# Side-chain preferences at an antibody interface with a bacterial DNA-binding protein

A single lysine, set in a loop of the target, meets both chains of the antibody at once. The target is a bacterial DNA-binding protein, and the binder is an antibody Fv, numbered sequentially along each chain. All structures and effects described here are model predictions that have not been checked by experiment.

Target sequence: MQDNTDKLLNDKQVAKLISLSPQWVRSQRHKRKNGLNHTLTIKPVMIGKSPRYRQSDVYSWLADLPLG

Starting design: VH: QVQLQQSGPELEKPGASVKISCKASGYTSTVYTMNWVKQSHGKSLEWIGLIAPHLGVTSYNQKFRGKATLTVDKSSSTAYMDLLSLTSEDSAVYFCARDVGLTTSENYWGSGTPVTVSS VL: DIELTQSPAIMSASPGEKVTMTCSASSSVDDVHWYQQKSGTSPKRWIYDTSKLESGVPGRFSGSGSGNSYSLTISSVEAEDDATYYCQQTYSDPYTFGSGTKVEIK

Predicted complex (target, then binder):
């Protein structure tokens, strides 16, 4: 039976999905948290102190990016 | 503009099921997550869960597992919520809402679908 | 589940008054969001990430707080501010909303 549950992705998994580095993902999370200019506008869901990104949010973010 | 059109009011008997629709339209992509929220009269808002239409995946508030089932028809850009085994405690206004998890995107809500479960 | 308790449940204010409402979390979160809901309408996200105003929200609104304690302030209320305000956390699943503060403008 296929798994229909939305996945919570770590920085490496997000980076692979969007073709960027895990360091870029961490930097964007820091910038977002501190009110600095940032591109990754996803608020992570926390498991304890570990940030995770919903796979569904990553895909929504990708779909919303300007093509330019 | 993105618009979320919800199906009309429902009146049902205890033990019945109801299926509520939420159709997305607009000139931007329709691949966004769709969240569902319950608002009981005189009570606050409760997050039921979400479905990602383009992925067909879901995440549920454990409180609503077995009560609510979220599905999507990608061809019509319509999300559905089935409420099963209705009781009077299911009487509420049910909202669909886009992109609750994206903090800088526009946050769109449907107008709500009242569900009344009579005895 | 993280419970959000809002206070007061109901308040009255005259135009021009400063009003402040609070949102208390049962365990520490990173941010809260605030929604405005007018009678007979759907909620609208009003303030996100504690202090950031949504587009079109008047500057008289502000949000602050950290950890367990957050607030929404209207520096000089206007008649159009008559609504119920809900806080929300998206820190951990399930997302939860506060009990609401109904603001009645006299």

That lysine, Lys43, forms a salt bridge with light-chain Asp30, hydrogen-bonds to light-chain Thr90 and touches heavy-chain CDR-H3. Light-chain aspartates also pair with the target's Arg32 and Arg54. The heavy chain covers the target helix running through Gln55 to Asp64 and reaches the N-terminal loop at Asn4 and Asp6. Each mutant is built on, and compared with, the current lead, initially the starting design.

## 1. Heavy-chain V57S and T58Q, light-chain S92N

These swaps are predicted to stabilize the complex greatly. Heavy-chain Ser57 packs against the target's Asn4 and Asp6 as valine did, but adds a hydrogen bond to Asp6. Heavy-chain Gln58 keeps the backbone bonds to both residues, while light-chain position 92 still only grazes the target's Val45 and Met46. A hydroxyl beside a carboxylate is the likeliest source of the gain, although no swap is isolated. This mutant becomes the current lead.

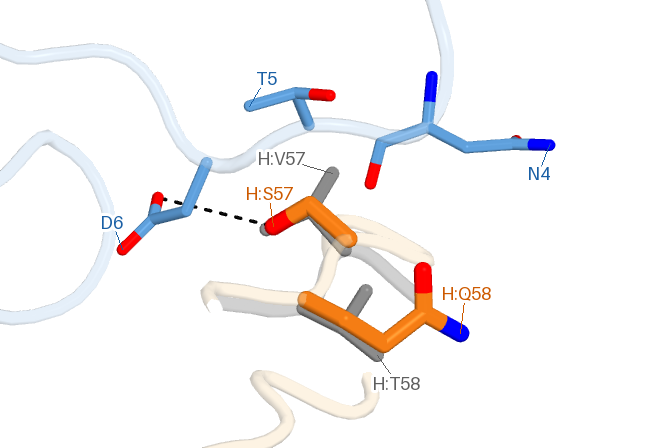
Heavy-chain T58Q and V57S beside target Asn4, Thr5 and Asp6, with old side chains gray, new ones orange and target residues blue. These views use one predicted model apiece and draw its polar contacts as dashes; the description keeps to bonds found in a majority of the models.

## 2. Heavy-chain G56Q, light-chain H33W

This mutant scores far below the current lead, and no reliable binding mode emerges. Light-chain His33 packs against the target's Lys43, where tryptophan may be too bulky. Heavy-chain Gly56, which brushes the target's Asn4, may allow a turn that glutamine disfavors.

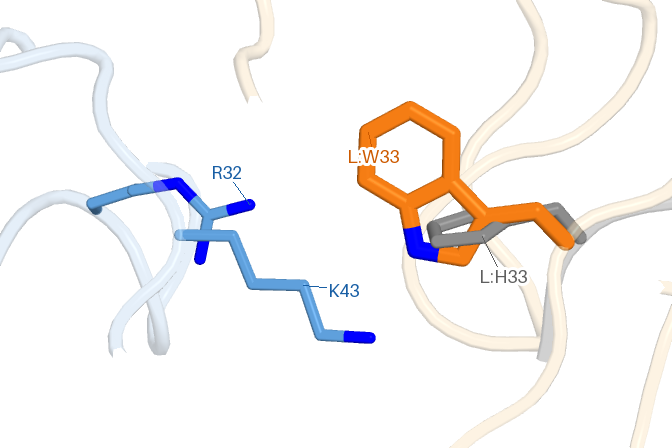
Light-chain H33W with target Arg32 and Lys43.

## 3. Heavy-chain L102F, light-chain T90D

The pair is predicted to be strongly deleterious, leaving the placement of the antibody uncertain. In the current lead, heavy-chain Leu102 rests on the target's Ile42 and Ser60, and light-chain Thr90 hydrogen-bonds to Lys43. Aspartate might seem a natural partner for lysine, but a charge in confined surroundings could be costly, as could the rigid phenyl ring.

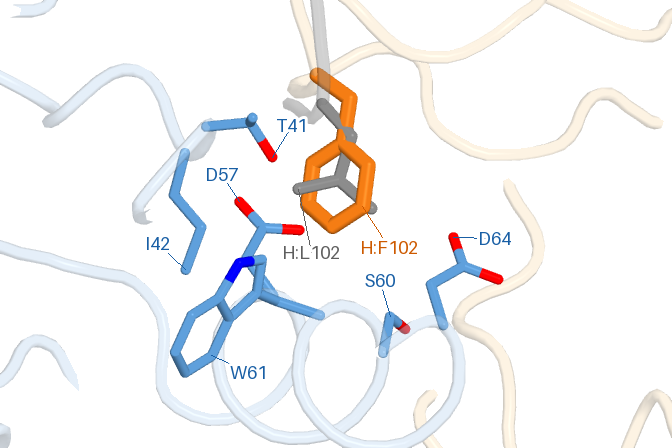
Heavy-chain L102F amid target Thr41, Ile42, Asp57, Ser60, Trp61 and Asp64.

## 4. Heavy-chain L55E, light-chain D31Q

By the score, this mutant is far inferior, and it has no dependable pose. Heavy-chain Leu55 lies against the target's Gln55, Ser56 and Tyr59, so glutamate probably puts a charge where nonpolar packing is preferred. Light-chain Asp31 has little contact with the target's Lys43, although losing its charge may also matter.

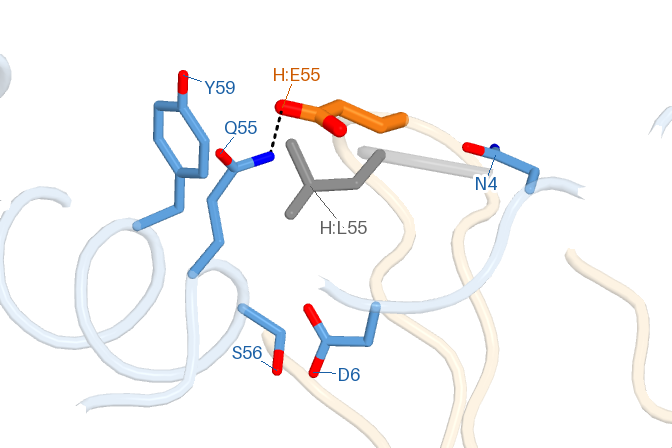
Heavy-chain L55E near target Asn4, Asp6, Gln55, Ser56 and Tyr59.

## 5. Heavy-chain H54Y and S59K

These swaps are predicted to destabilize the complex severely, and the model settles on no clear arrangement. Heavy-chain His54 packs on the target's Tyr59, where a longer ring may fit poorly. Heavy-chain Ser59 lies near the target's Asp6 and Arg54, so lysine could be repelled by the arginine despite the neighboring acid.

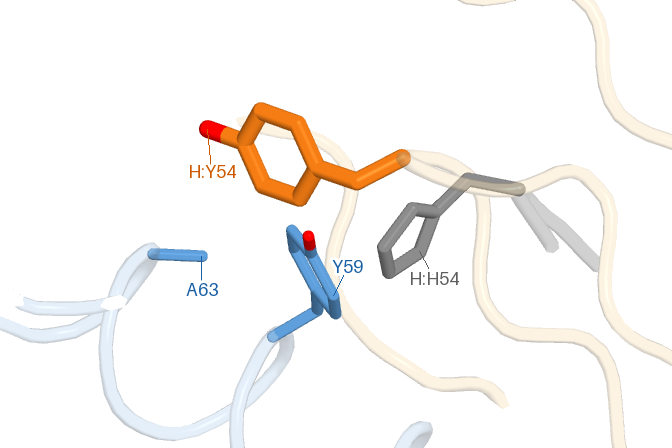
Heavy-chain H54Y beside target Tyr59 and Ala63.

## 6. Heavy-chain Y32F, light-chain Y91F

Removing both hydroxyls is predicted to be deleterious. Light-chain Phe91 preserves the packing and backbone bond to the target's Met46. Heavy-chain Phe32, however, loses the hydrogen bond to the target's Asp64 and scarcely reaches Ser60, making it the likelier cause. Heavy-chain Thr103 also releases the target's Arg32 and Lys43, and new contacts elsewhere apparently do not compensate.

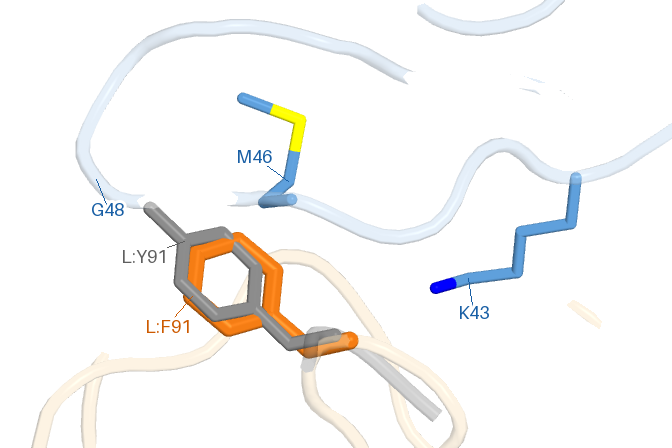
Light-chain Y91F with target Lys43, Met46 and Gly48.

## 7. Heavy-chain A52D, L55G and S57N

This CDR-H2 mutant scores far below the current lead. Heavy-chain Gly55 gives up the packing on the target's Gln55, Ser56 and Tyr59, making only a backbone bond to Asn4. Heavy-chain Asn57 covers the N-terminal loop but lacks serine's bond to the target's Asp6. Heavy-chain Asp52 touches the target's Ser56 as alanine did, possibly at the cost of burying a charge.

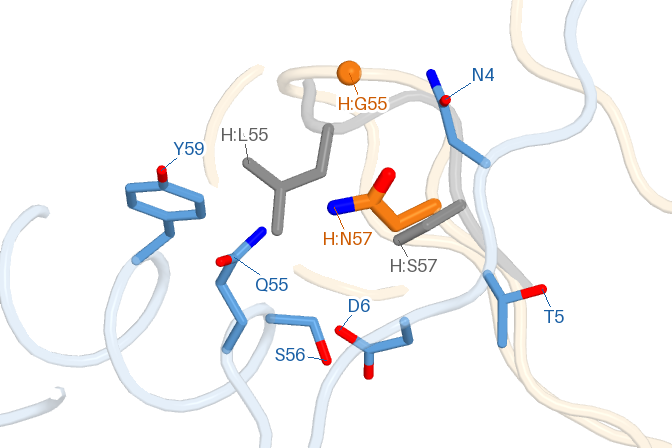
Heavy-chain S57N and L55G with target Asn4, Thr5, Asp6, Gln55, Ser56 and Tyr59.

## 8. Heavy-chain Y32W and L55K

A large destabilization is predicted for this pair. Heavy-chain Trp32 loses tyrosine's hold on the target's Asp64 and only skims Ser60, so a larger ring appears to be no substitute. Heavy-chain Lys55, like glycine, trades the helix packing for a backbone bond to the target's Asn4.

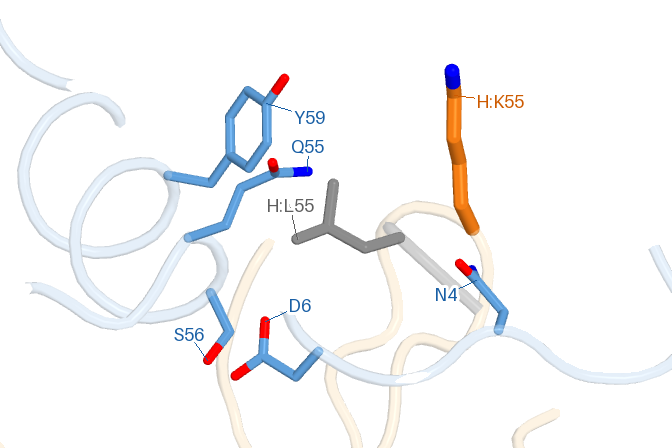
Heavy-chain L55K near target Asn4, Asp6, Gln55, Ser56 and Tyr59.

## 9. Heavy-chain S59K and D99R, light-chain D49G

The combination is far inferior by the score and yields no trustworthy pose. Light-chain glycine cannot keep Asp49's salt bridge with the target's Arg32. On the heavy chain, lysine returns near the target's Arg54, and arginine replaces Asp99, which lightly touches the target's Ser60. Every swap makes the antibody more positive, which plausibly suits this basic patch poorly.

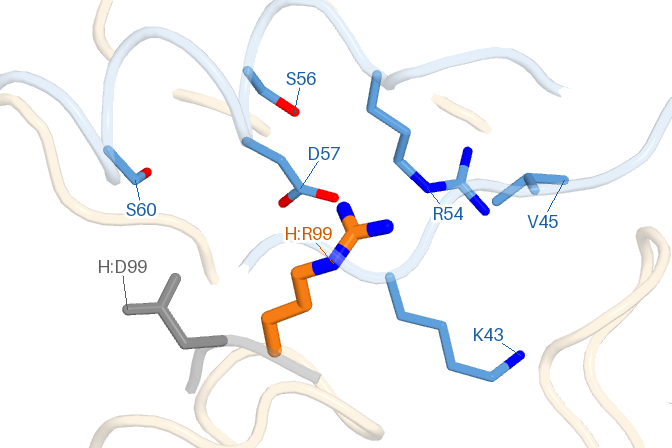
Heavy-chain D99R, laid onto the earlier design's pose, with target Lys43, Val45, Arg54, Ser56, Asp57 and Ser60.

## 10. Heavy-chain V31S, light-chain H33D and Y91Q

This mutant scores below the current lead. Light-chain Asp33 forms a salt bridge with the target's Lys43, but light-chain Asp30 shifts from Lys43 to the target's Lys33, and light-chain Thr90 loses its backbone bond to Lys43. The new acid thus seems to displace existing partners, even though light-chain Asp31 gains a bridge to the target's Arg32. Heavy-chain Ser31 loses valine's packing on the target's Ala63, whereas light-chain Gln91 retains the Met46 contacts.

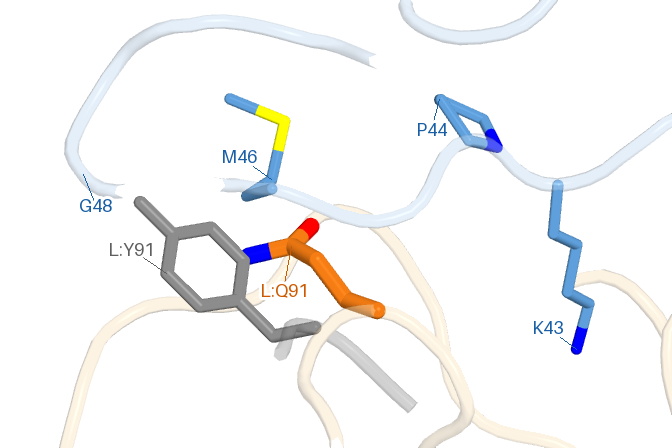
Light-chain Y91Q with target Lys43, Pro44, Met46 and Gly48.

## 11. Heavy-chain T33R and D99T

The predicted effect is strongly deleterious, with no well-defined complex. Heavy-chain Thr33 packs on the target's Ser56, where arginine may lack room. Heavy-chain Asp99 makes little direct contact, but both mutants that replace it fare very poorly. It may support CDR-H3, although its companion swaps could explain either result.

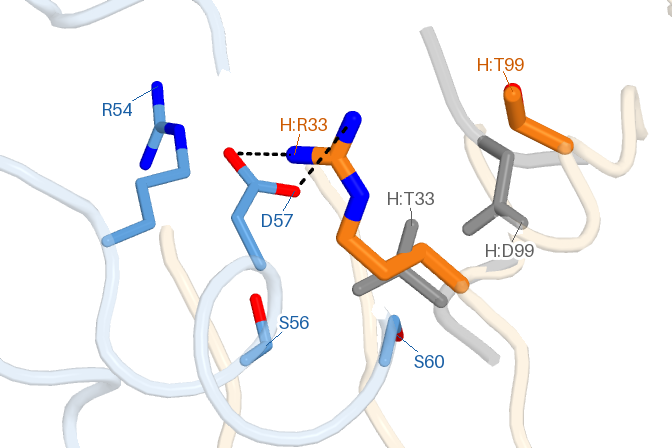
Heavy-chain T33R and D99T with target Arg54, Ser56, Asp57 and Ser60.

## 12. Heavy-chain Y32N, light-chain T90S

These swaps are predicted to destabilize the complex. Heavy-chain Asn32 is polar but apparently too short to bond with the target's Asp64. Light-chain Ser90 keeps threonine's hydrogen bonds to the target's Lys43, yet light-chain His33 stops packing on that lysine and heavy-chain Thr104 leaves the target's Thr41.

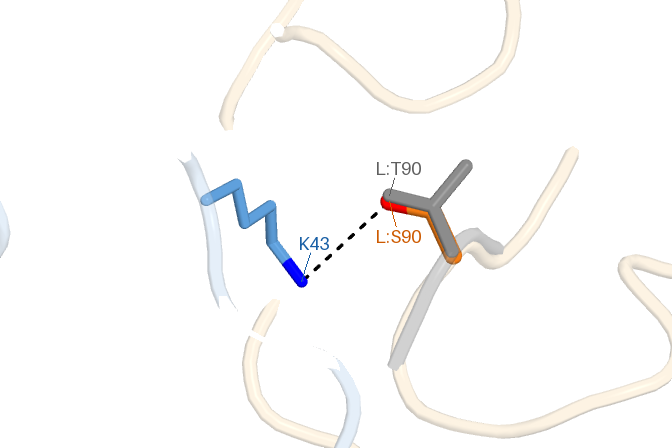
Light-chain T90S beside target Lys43.

## 13. Heavy-chain Y32F and G101A

By the score, this pair is inferior to the current lead. Heavy-chain Ala101 makes a backbone bond to the target's Lys43, which glycine only brushes. Heavy-chain Phe32 again loses the target's Asp64, and heavy-chain Thr103 again releases Arg32 and Lys43. The repetition with a different companion swap points toward the missing tyrosine hydroxyl.

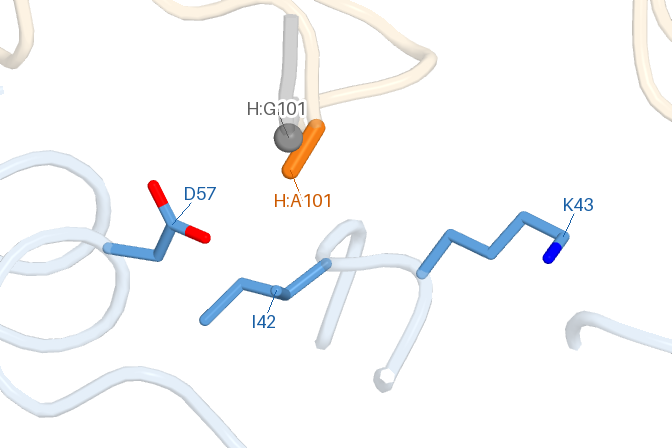
Heavy-chain G101A with target Ile42, Lys43 and Asp57.

## 14. Heavy-chain S57P, light-chain D30E

The mutant scores far below the current lead and cannot be placed with confidence. Proline lacks heavy-chain Ser57's hydroxyl for the target's Asp6 and may distort the adjoining backbone pairing. Light-chain Glu30 keeps the charge of aspartate, but its extra length could misalign the salt bridge to the target's Lys43.

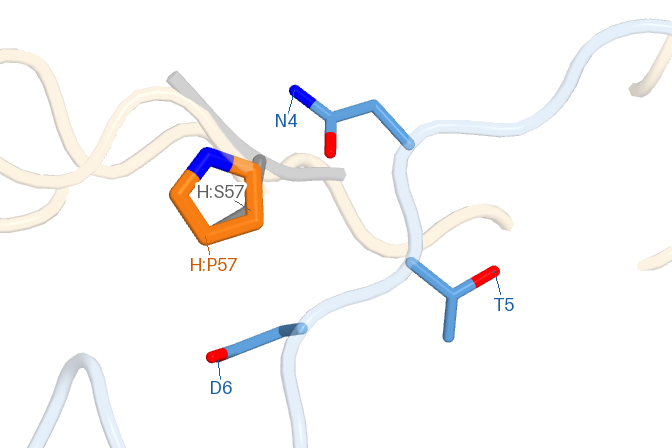
Heavy-chain S57P with target Asn4, Thr5 and Asp6.

## 15. Heavy-chain S29F and S59T

This pair is predicted to be beneficial, for reasons the contacts do not reveal. Heavy-chain position 29 has no persistent target contact before or after, and heavy-chain Thr59 only grazes the target's Asp6 and Arg54, as serine did. Heavy-chain Thr103 even loses its packing on Lys43. Phenylalanine, common at position 29 in antibodies, may anchor CDR-H1 internally. Both swaps enter the current lead.

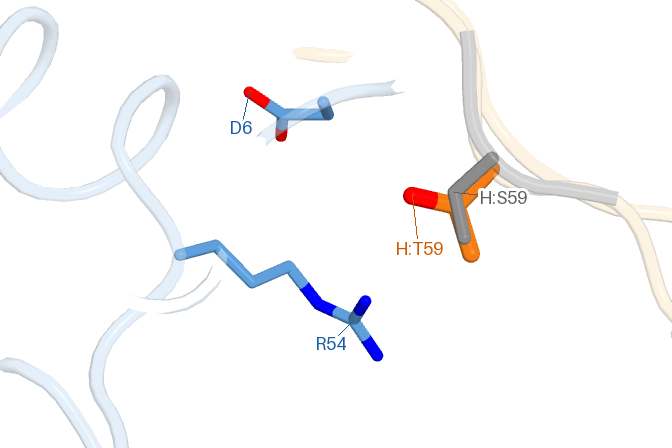
Heavy-chain S59T near target Asp6 and Arg54.

## 16. Heavy-chain T30V and L55F

These swaps are predicted to stabilize the complex. Heavy-chain Phe55 covers the target's Gln55, Ser56 and Tyr59 as leucine did, and heavy-chain Val30 comes just within reach of Tyr59. Heavy-chain His54 gains a hydrogen bond to that tyrosine, while heavy-chain Tyr32 gains packing on the target's Ser60. A broad nonpolar ring plausibly suits this helix face, consistent with the poor showing of mutants carrying glutamate, glycine or lysine there. The current lead takes on both swaps.

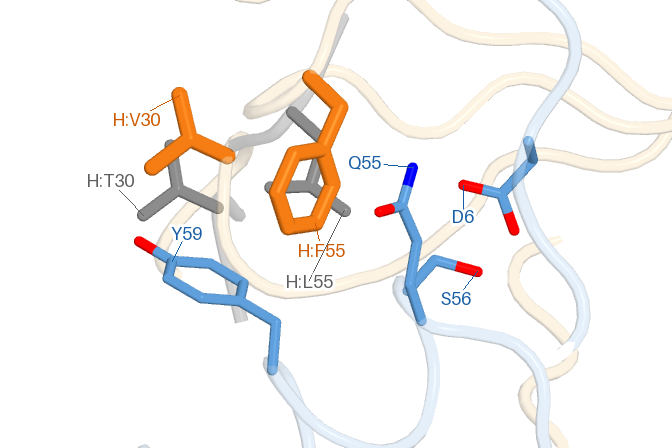
Heavy-chain L55F and T30V with target Asp6, Gln55, Ser56 and Tyr59.

## 17. Heavy-chain Q58G, T59F and G101A

This mutant is far inferior by the score, despite its added contacts. Heavy-chain Phe59 packs on the target's Asp6, Lys7, Leu8 and Arg54, and heavy-chain Ala101 on the target's Asp57. Heavy-chain Gly58 keeps the backbone pairing, but heavy-chain Ser57 loses its hydrogen bond to Asp6. The ring may crowd the target's N-terminal loop, or glycine may loosen CDR-H2.

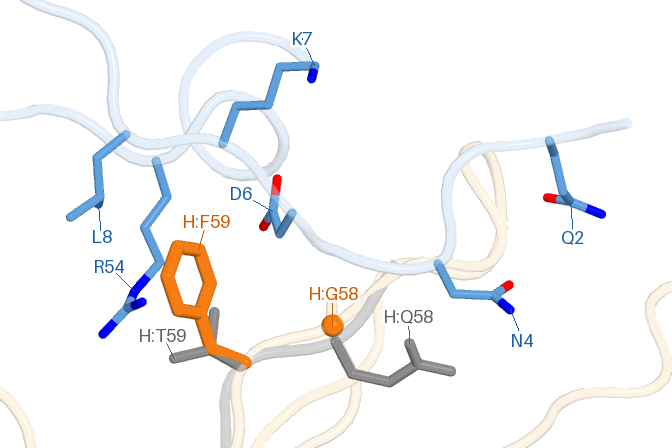
Heavy-chain Q58G and T59F with target Gln2, Asn4, Asp6, Lys7, Leu8 and Arg54.

## The final design and what the predictions favor

The best design overall is mutant 16, which carries heavy-chain S29F, T30V, L55F, V57S, T58Q and S59T with light-chain S92N. It scores far above the start, and its interface is modelled with confidence.

Final design: VH: QVQLQQSGPELEKPGASVKISCKASGYTFVVYTMNWVKQSHGKSLEWIGLIAPHFGSQTYNQKFRGKATLTVDKSSSTAYMDLLSLTSEDSAVYFCARDVGLTTSENYWGSGTPVTVSS VL: DIELTQSPAIMSASPGEKVTMTCSASSSVDDVHWYQQKSGTSPKRWIYDTSKLESGVPGRFSGSGSGNSYSLTISSVEAEDDATYYCQQTYNDPYTFGSGTKVEIK

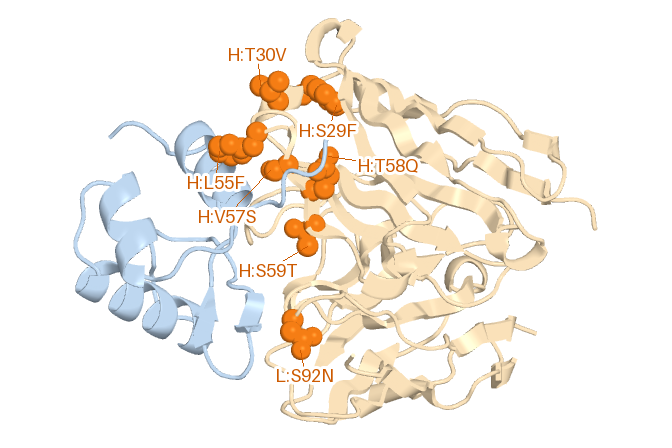
The whole final complex, with the target pale blue, the binder pale orange and side chains that differ from the start as orange spheres.

Because swaps are always combined, preferences at single positions remain inferences. Along the target's helix, the predictions favor heavy-chain Tyr32 reaching Asp64 with its hydroxyl, Val31 against Ala63, His54 against Tyr59, and a sizeable nonpolar residue such as phenylalanine at position 55. At the target's Asn4 and Asp6, they favor serine at heavy-chain position 57, intact backbone pairing at 58, and a small neutral residue at 59.

On the light chain, the favored arrangement keeps Asp30, Asp49 and Asp93 paired with the target's Lys43, Arg32 and Arg54, respectively. Light-chain Thr90 and Tyr95 add hydrogen bonds to Lys43 and Arg54, while position 91 holds the target's Met46 through packing and a backbone bond that survive different side chains.

The predictions disfavor replacing heavy-chain Tyr32, putting charge or glycine at heavy-chain position 55, adding positive charge near the target's basic residues, and crowding Lys43 with extra bulk or acids. Additional contacts appear to be a poor trade when they cost an established hydrogen bond or salt bridge.